Student: The target is a DUF4332 domain-containing protein from Actinomycetota.

Target sequence, possibly one domain of the protein: MPSIEAIEDIGSRHQARLKAADLGSCQNLLTAGATRRGRRVISETVGVAESRVLEWVNKADLMRIRGVSTQYSALLEAVGVDSIRKLRRSRLAQLHQALLDANDSRRNPLVQRLPSHGQIKGWIGQAKRLPQLVK

Starting nanobody, numbered sequentially: QWQLVESGGGLVQAGGSLRLSCTASGFTISTYIMGWYRQTAGNEREWVALINPSGDTAYADSVKGRFTISRDNAKNTVYLQMNSLKPEDTAVYYCTAREASGGIYLPLYWGQGTPVTVSS

Co-folded model of the target and the binder:
Amino acid sequence: MPSIEAIEDIGSRHQARLKAADLGSCQNLLTAGATRRGRRVISETVGVAESRVLEWVNKADLMRIRGVSTQYSALLEAVGVDSIRKLRRSRLAQLHQALLDANDSRRNPLVQRLPSHGQIKGWIGQAKRLPQLVK
Amino acid sequence: QWQLVESGGGLVQAGGSLRLSCTASGFTISTYIMGWYRQTAGNEREWVALINPSGDTAYADSVKGRFTISRDNAKNTVYLQMNSLKPEDTAVYYCTAREASGGIYLPLYWGQGTPVTVSS
């Protein structure tokens, strides 16, 4: 899984604190923040609300989906799909169109190659099969 | 068997400096996240500084620019250099260690604490 730099919401000050706590990877952030107790400790270390930590953890969790790169994760976030839960409940045709619209409406596209219907279907399928980690 | 022993605390005038040391025994700090917490009377312990195995550091806003955490893996020791001390830095300072194993929340190891008093 990538570094926490893949999560655009995390500012540089907060990245430094997470890195010093060995939470510089999305895998480590997800593992440590999967429980409410863990998120509370992260919240105290970084100096942000627990709800903010949960948002970061949900984005790290999304990166368990095979084929979701940093660029594709940013595109999914742009259309409000920022967690495994939201991805598993997504309708394929609606999600595909939303990703197309979000990427094409930007002056600088988030991705150079839009995901295919087959890729998005695979992402939704994985989201439905993966065990729930974030409580 | 596993211990953290702090030293270097004491009484110092405001504006002065102290260097705290924390030596580990029973384990090697090279793969651990090392840190310092402090506790004033009647309050919860507060985080002061962290340093990971790669040398990345972070500080509480109240001490940033005045305190420096460092590690010496060869001596199995972590340090807190405290400069420009203020009366509000008066506290018991605790060394901590947490194993840096995949982000899993293993229990913190705590030292016994070393008292620091900053007089005006």

Tutor: Every structure and every effect on binding discussed here is a computed prediction, not a measurement.

Student: What does Asn52Leu do in the binder's CDR2?

Tutor: Asn52 hydrogen-bonds to the target's Lys19 backbone and to Asp22, and rests against its Ala20. Leucine is predicted to weaken binding greatly, and the model finds no reliable placement for the nanobody. The likely reason is that leucine's side chain, though similar in size, cannot make hydrogen bonds.

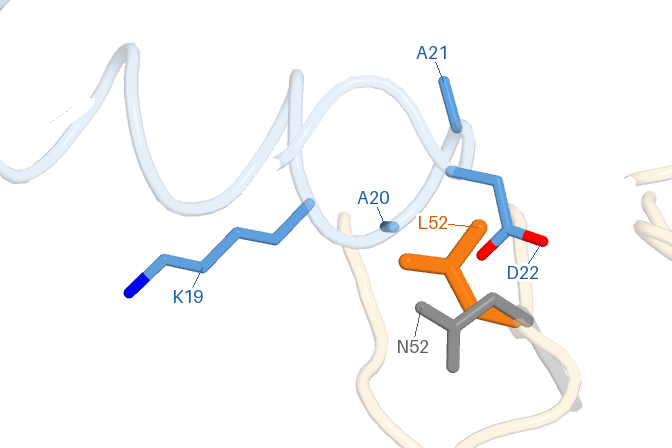
Asn52Leu is overlaid on the earlier pose, with the old side chain gray, the new one orange, and target Lys19 to Asp22 blue. Each close-up shows one of several predicted models, with close polar atoms joined by dashes; the description keeps to bonds found in a majority of the models.

Student: What about Ile33Trp with Arg98Val?

Tutor: Ile33 in CDR1 lies against target Ala21 and Asp22, while Arg98 in CDR3 grazes target Val41. This design is much less likely to bind, by the model, and has no dependable pose. Tryptophan may be too bulky here, but the pair doesn't separate the two effects.

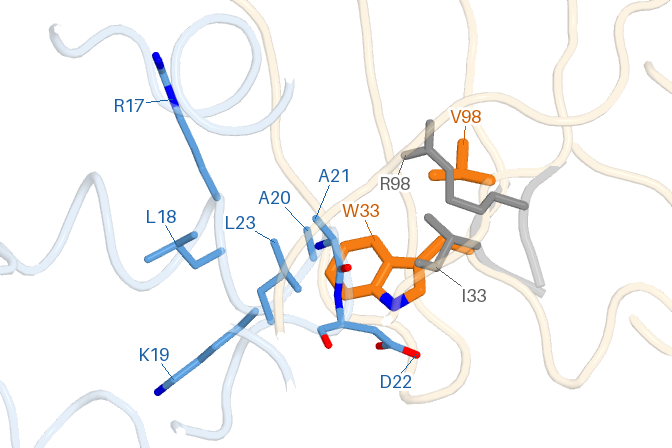
The Ile33Trp and Arg98Val design is overlaid on the earlier pose, by target Arg17 to Leu23.

Student: And Ile51Val together with Asn52Leu?

Tutor: Ile51 only brushes target Ala20, next to the hydrogen-bonding Asn52. The pair is predicted to be very harmful, again with no clear placement. Asn52Leu does that alone, and shortening its neighbour offers no rescue.

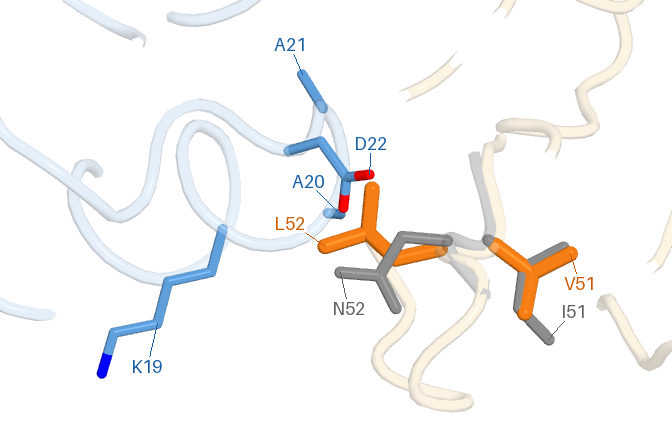
Ile51Val and Asn52Leu are overlaid on the earlier pose, beside target Lys19 to Asp22.

Student: How do Pro53Arg and Ala58Gln fare?

Tutor: Both are in CDR2, where Pro53 lightly touches target Asp22 and Ala58 sits against target Arg17. Predicted binding weakens sharply, leaving no trustworthy pose to inspect. Losing proline's rigidity or crowding Arg17 could each be responsible.

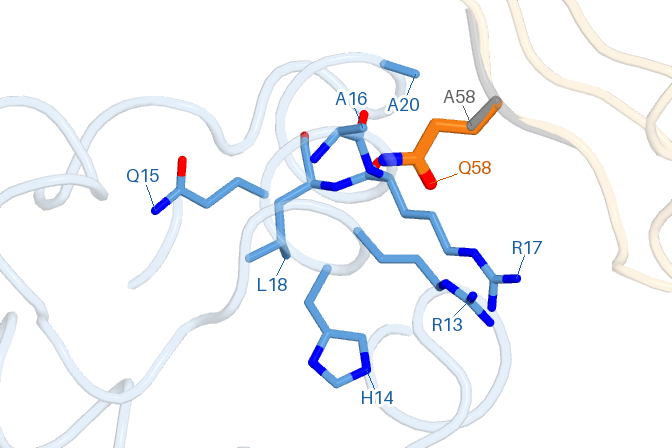
Ala58Gln is overlaid on the earlier pose, near target Arg13, Ala16 and Arg17.

Student: Suppose CDR3 takes Arg98Tyr and Gly103Ala.

Tutor: Arg98 just reaches target Val41, and Gly103 makes a backbone-to-backbone hydrogen bond with target Ala32. By the model, binding becomes far less likely, so the start remains the current lead. With no convincing pose, neither change can be singled out.

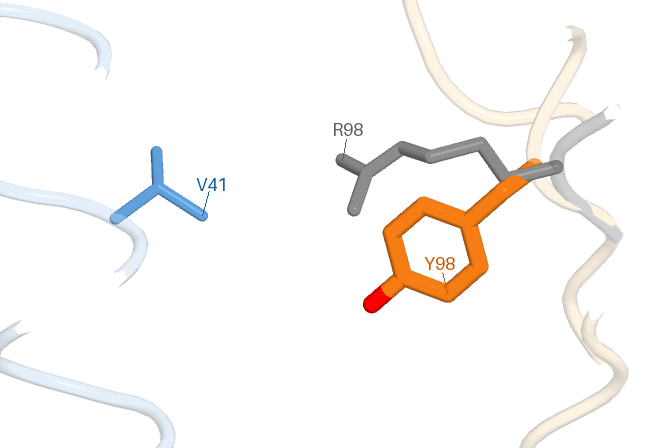
Arg98Tyr is overlaid on the earlier pose, next to target Val41.

Student: What happens with Tyr105Phe?

Tutor: Tyr105 in CDR3 leans on Gly38 and Val41 in a target helix. The change is predicted to strengthen binding, and this design becomes the current lead. Phe105 keeps those contacts and adds target Ala32 and Ile42, although binder Asn52 loses its hydrogen bond to Asp22. Without the hydroxyl, the ring probably settles better into this nonpolar patch.

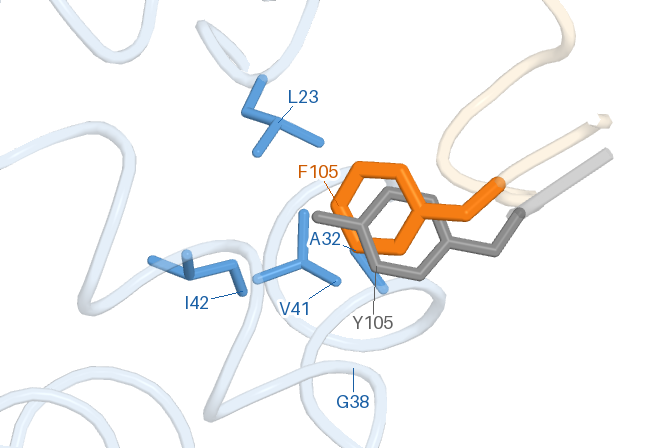
Tyr105Phe is shown with target Leu23, Ala32, Gly38, Val41 and Ile42.

Student: With Phe105 kept, what does Gly103Ala do alone?

Tutor: Gly103 still has its backbone bond to target Ala32. Alanine is predicted to be very harmful. That bond disappears, binder Phe105 loses target Ile42, and binder Ala100 loses target Asp22. Making the bond may require a backbone shape that glycine adopts most easily.

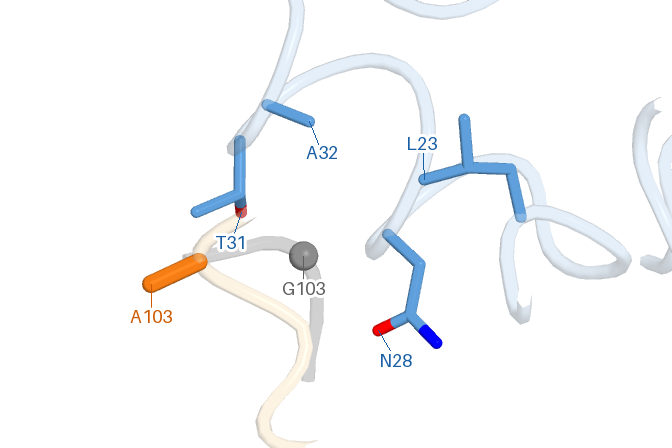
Gly103Ala is shown with target Leu23, Asn28, Thr31 and Ala32.

Student: How about Ala100Arg with Phe105Ala?

Tutor: Ala100 in CDR3 touches target Asp22, and Phe105 covers the nonpolar patch. Together the changes are predicted to weaken binding severely. Arg100 forms a salt bridge with Asp22, and binder Asn52 regains its hydrogen bond there, but Ala105 no longer reaches target Ala32 or Ile42. Losing the ring probably outweighs the polar gains.

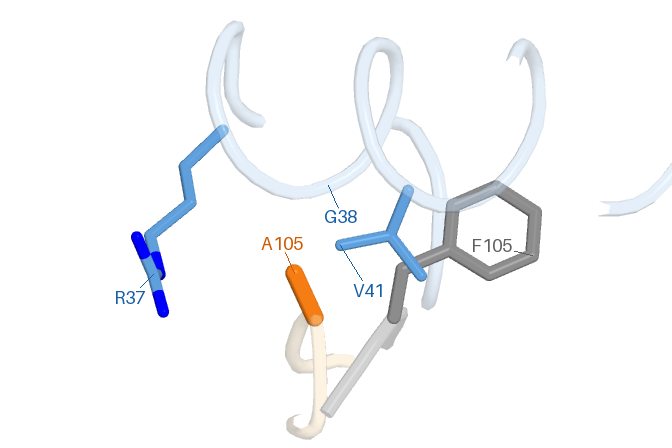
Phe105Ala is shown by target Arg37, Gly38 and Val41, with the old binder overlaid on the new pose.

Student: And Gly103Pro?

Tutor: This again replaces the glycine bonded to target Ala32. It is predicted to be harmful, though less so than alanine. Pro103 has no lasting target contact, consistent with that bond favoring glycine. Binder Ala100 leaves target Asp22, but Asn52 bonds to it again and binder Leu50 gains target Thr45, which may soften the loss.

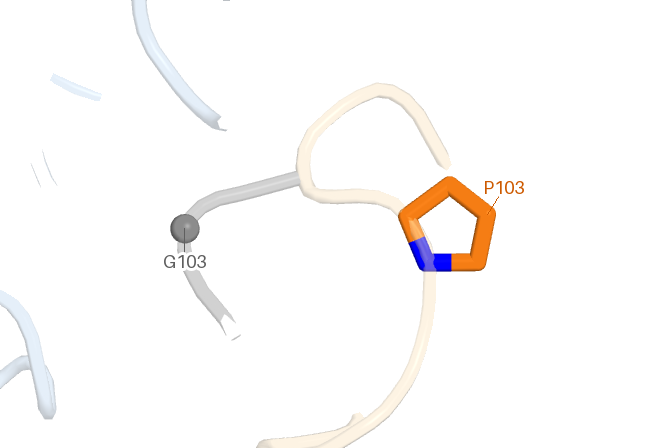
Gly103Pro is shown with the old binder overlaid on the new pose.

Student: What does Phe105Pro do?

Tutor: The ring of Phe105 contacts target Ala32, Gly38, Val41 and Ile42. With proline, the nanobody is much less likely to bind, by the model. Of those contacts only Val41 remains, suggesting that this patch needs a large nonpolar side chain.

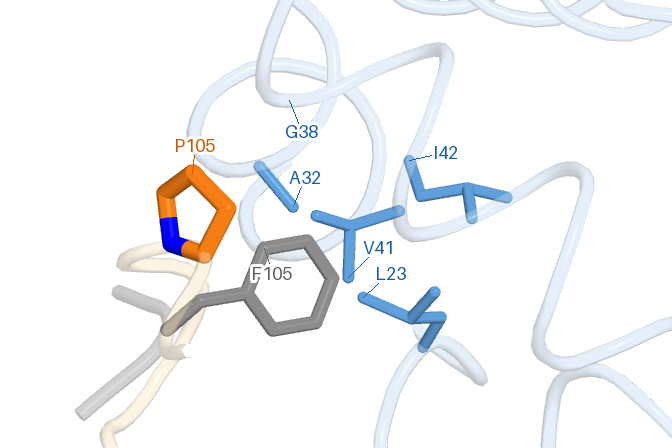
Phe105Pro is shown with target Leu23, Ala32, Gly38, Val41 and Ile42.

Student: What if Ala100Arg comes with Pro107Ala?

Tutor: Ala100 rests on target Asp22, while Pro107, also in CDR3, has no stable target contact. The pair is predicted to be helpful, and both changes join the current lead. Arg100 makes a salt bridge with Asp22 and hydrogen-bonds to its backbone, while Ala107 stays off the target. Binder Asn52 gains hydrogen bonds to Asp22 and the target's Ala20 backbone. In exchange, binder Gly103 loses its bond to target Ala32, and Phe105 lets go of Ala32 and Gly38. Charge pairing is a plausible cause of the gain, but removing proline may also reshape the loop.

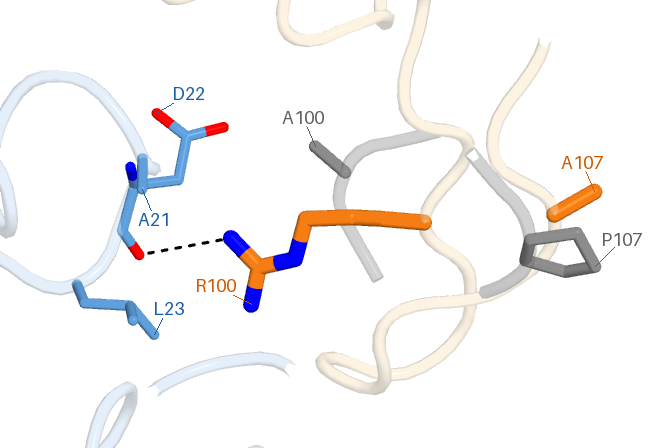
Ala100Arg and Pro107Ala are shown by target Ala21, Asp22 and Leu23, with the old binder overlaid on the new pose.

Student: How does Arg98Val do on that background?

Tutor: Arg98 now sits near target Arg37, another positive charge. Valine is predicted to strengthen binding and is carried forward. It nestles against target Thr45. In the binder's framework, Tyr37 and Trp47 gain hydrogen bonds to the backbones of target Glu44 and Thr45 respectively, while in CDR3 Phe105 loses a backbone bond to target Arg37. Relieving repulsion and bulk may let the framework draw closer. This also casts suspicion on Ile33Trp in the earlier pairing, although the background differs.

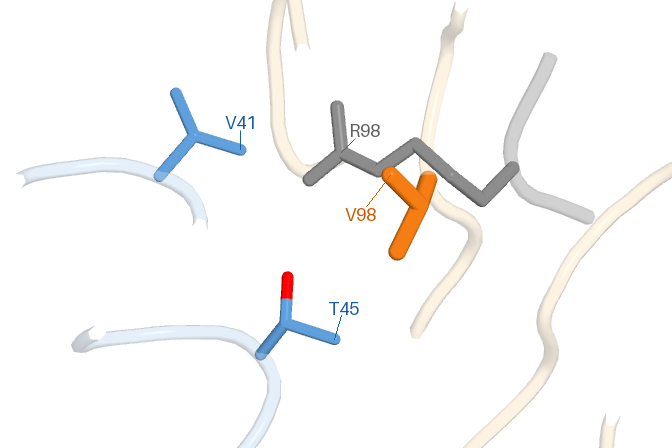
Arg98Val is shown with target Val41 and Thr45.

Student: What about Val98Thr and Ser101Arg?

Tutor: Val98 touches target Thr45, and Ser101 in CDR3 has no steady partner on the target. The changes are predicted to be harmless but no improvement, so the current lead stands. Threonine, shaped much like valine, keeps the contact and adds a hydrogen bond to Thr45, while Arg101 stays unengaged. Binder Ile33 loses target Asp22 and Phe105 loses Thr45, perhaps offsetting the new bond.

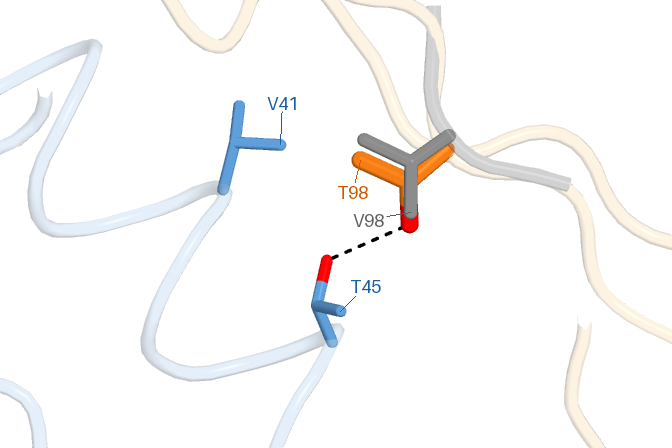
Val98Thr is shown with target Val41 and Thr45.

Student: And Leu50Val with Leu108Tyr?

Tutor: Leu50 in CDR2 meets target Ala20, Ala21 and Thr45, and Leu108 in CDR3 meets target Glu44. This design is about as likely to bind, by the model, and is not kept. Val50 only skims the surface, and binder Phe105 loses Ala21. Tyr108 spreads over target Val41, Glu44 and Thr45 and bonds to the Glu44 backbone, so gains and losses may cancel.

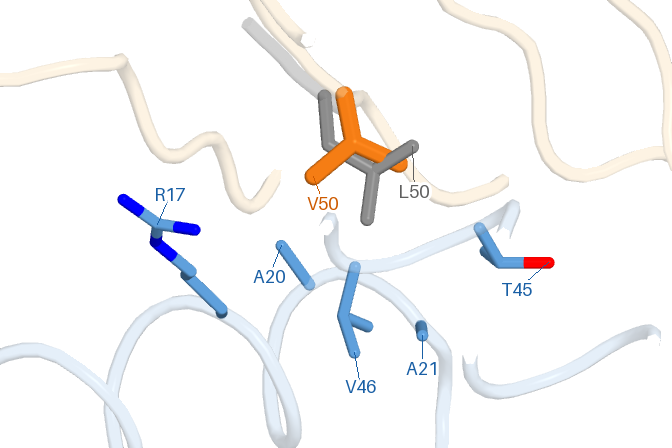
Leu50Val is shown with target Arg17, Ala20, Ala21, Thr45 and Val46.

Student: What comes of Asp56Val with Gly103Ser?

Tutor: Asp56 in CDR2 lies against target Lys19, and Gly103 now only brushes target Thr31 and Ala32. Predicted binding hardly moves, and the current lead stays. Val56 contacts target Ala20 and Ser103 rests on Thr31, while binder Asn52 loses its backbone bond to Ala20 and Arg100 fits less closely against target Asp22. Glycine may matter less here because its bond to Ala32 is already gone.

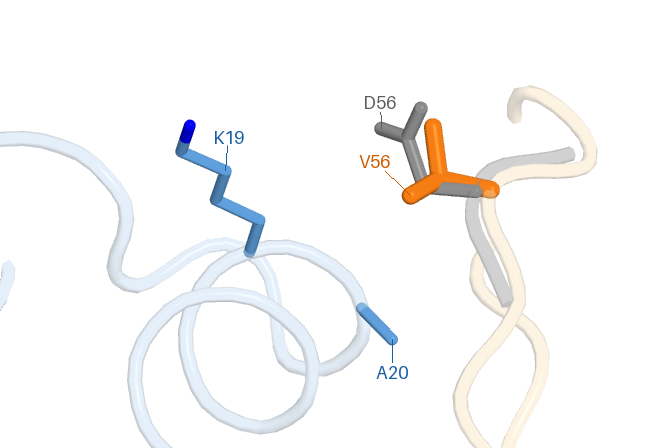
Asp56Val is shown with target Lys19 and Ala20.

Student: How does Ile104Gln fare?

Tutor: Ile104 in CDR3 makes glancing contact with target Thr31. Glutamine is predicted to be harmless, without displacing the current lead. It hydrogen-bonds to the Thr31 backbone, but that may merely replace a bond to water.

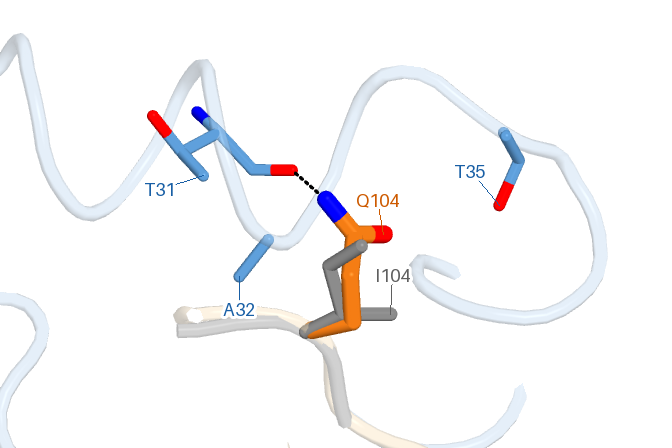
Ile104Gln is shown with target Thr31, Ala32 and Thr35.

Student: What about Asp56Met and Gly102Ser?

Tutor: Asp56 contacts target Lys19, and Gly102 in CDR3 grazes target Thr31. The pair is predicted to leave binding about the same and is not adopted. Both new residues keep those contacts, suggesting that position 56 doesn't need its negative charge.

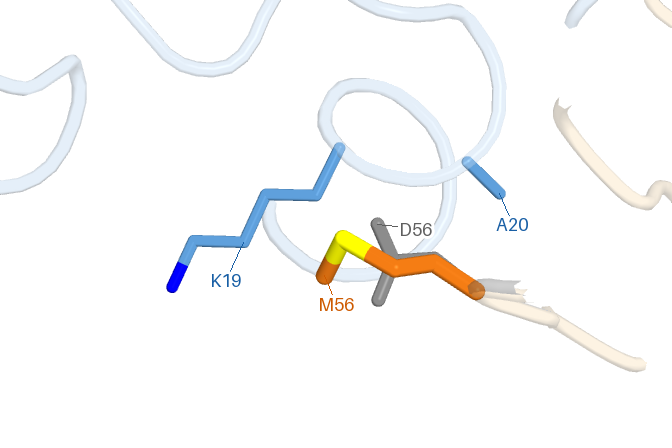
Asp56Met is shown with target Lys19 and Ala20.

Student: Which design is best overall?

Tutor: It is the one carrying Arg98Val, Ala100Arg, Tyr105Phe and Pro107Ala. By the model, it is far more likely to bind than the start, and its interface is confidently predicted.

Its sequence is: QWQLVESGGGLVQAGGSLRLSCTASGFTISTYIMGWYRQTAGNEREWVALINPSGDTAYADSVKGRFTISRDNAKNTVYLQMNSLKPEDTAVYYCTAVERSGGIFLALYWGQGTPVTVSS

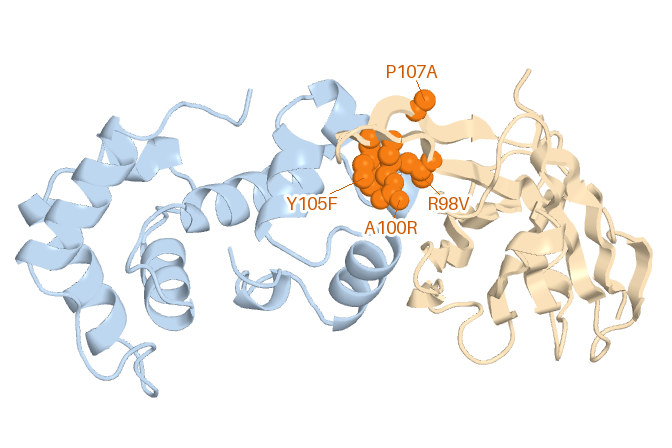
The whole final complex is shown with the target pale blue, the binder pale orange, and side chains that differ from the start as orange spheres.

Student: So what does this target want from a binder?

Tutor: The predictions favor a large nonpolar ring at binder position 105, against target Ala21, Leu23, Ala32, Val41, Ile42 and Thr45. Around target Asp22 they favor polar partners: Asn52, which also bonds to the nearby target backbone, and probably Arg100 for its salt bridge. At binder position 98 they prefer a compact, uncharged valine or threonine facing target Thr45.

Binder Ile33 and Ala58 also lie against the target, and larger residues there appear only in pairs predicted to be very harmful. Framework Tyr37 and Trp47 bond to the target backbone, and Asp61 pairs with target Arg13, though no design tests these three. Binder positions 56, 101, 102 and 104 appear tolerant.

The predictions argue against leucine at 52, a small residue at 105, a positive charge at 98 near target Arg37, and replacing Gly103 while its backbone holds target Ala32. They also suggest that an extra hydrogen bond need not improve a design.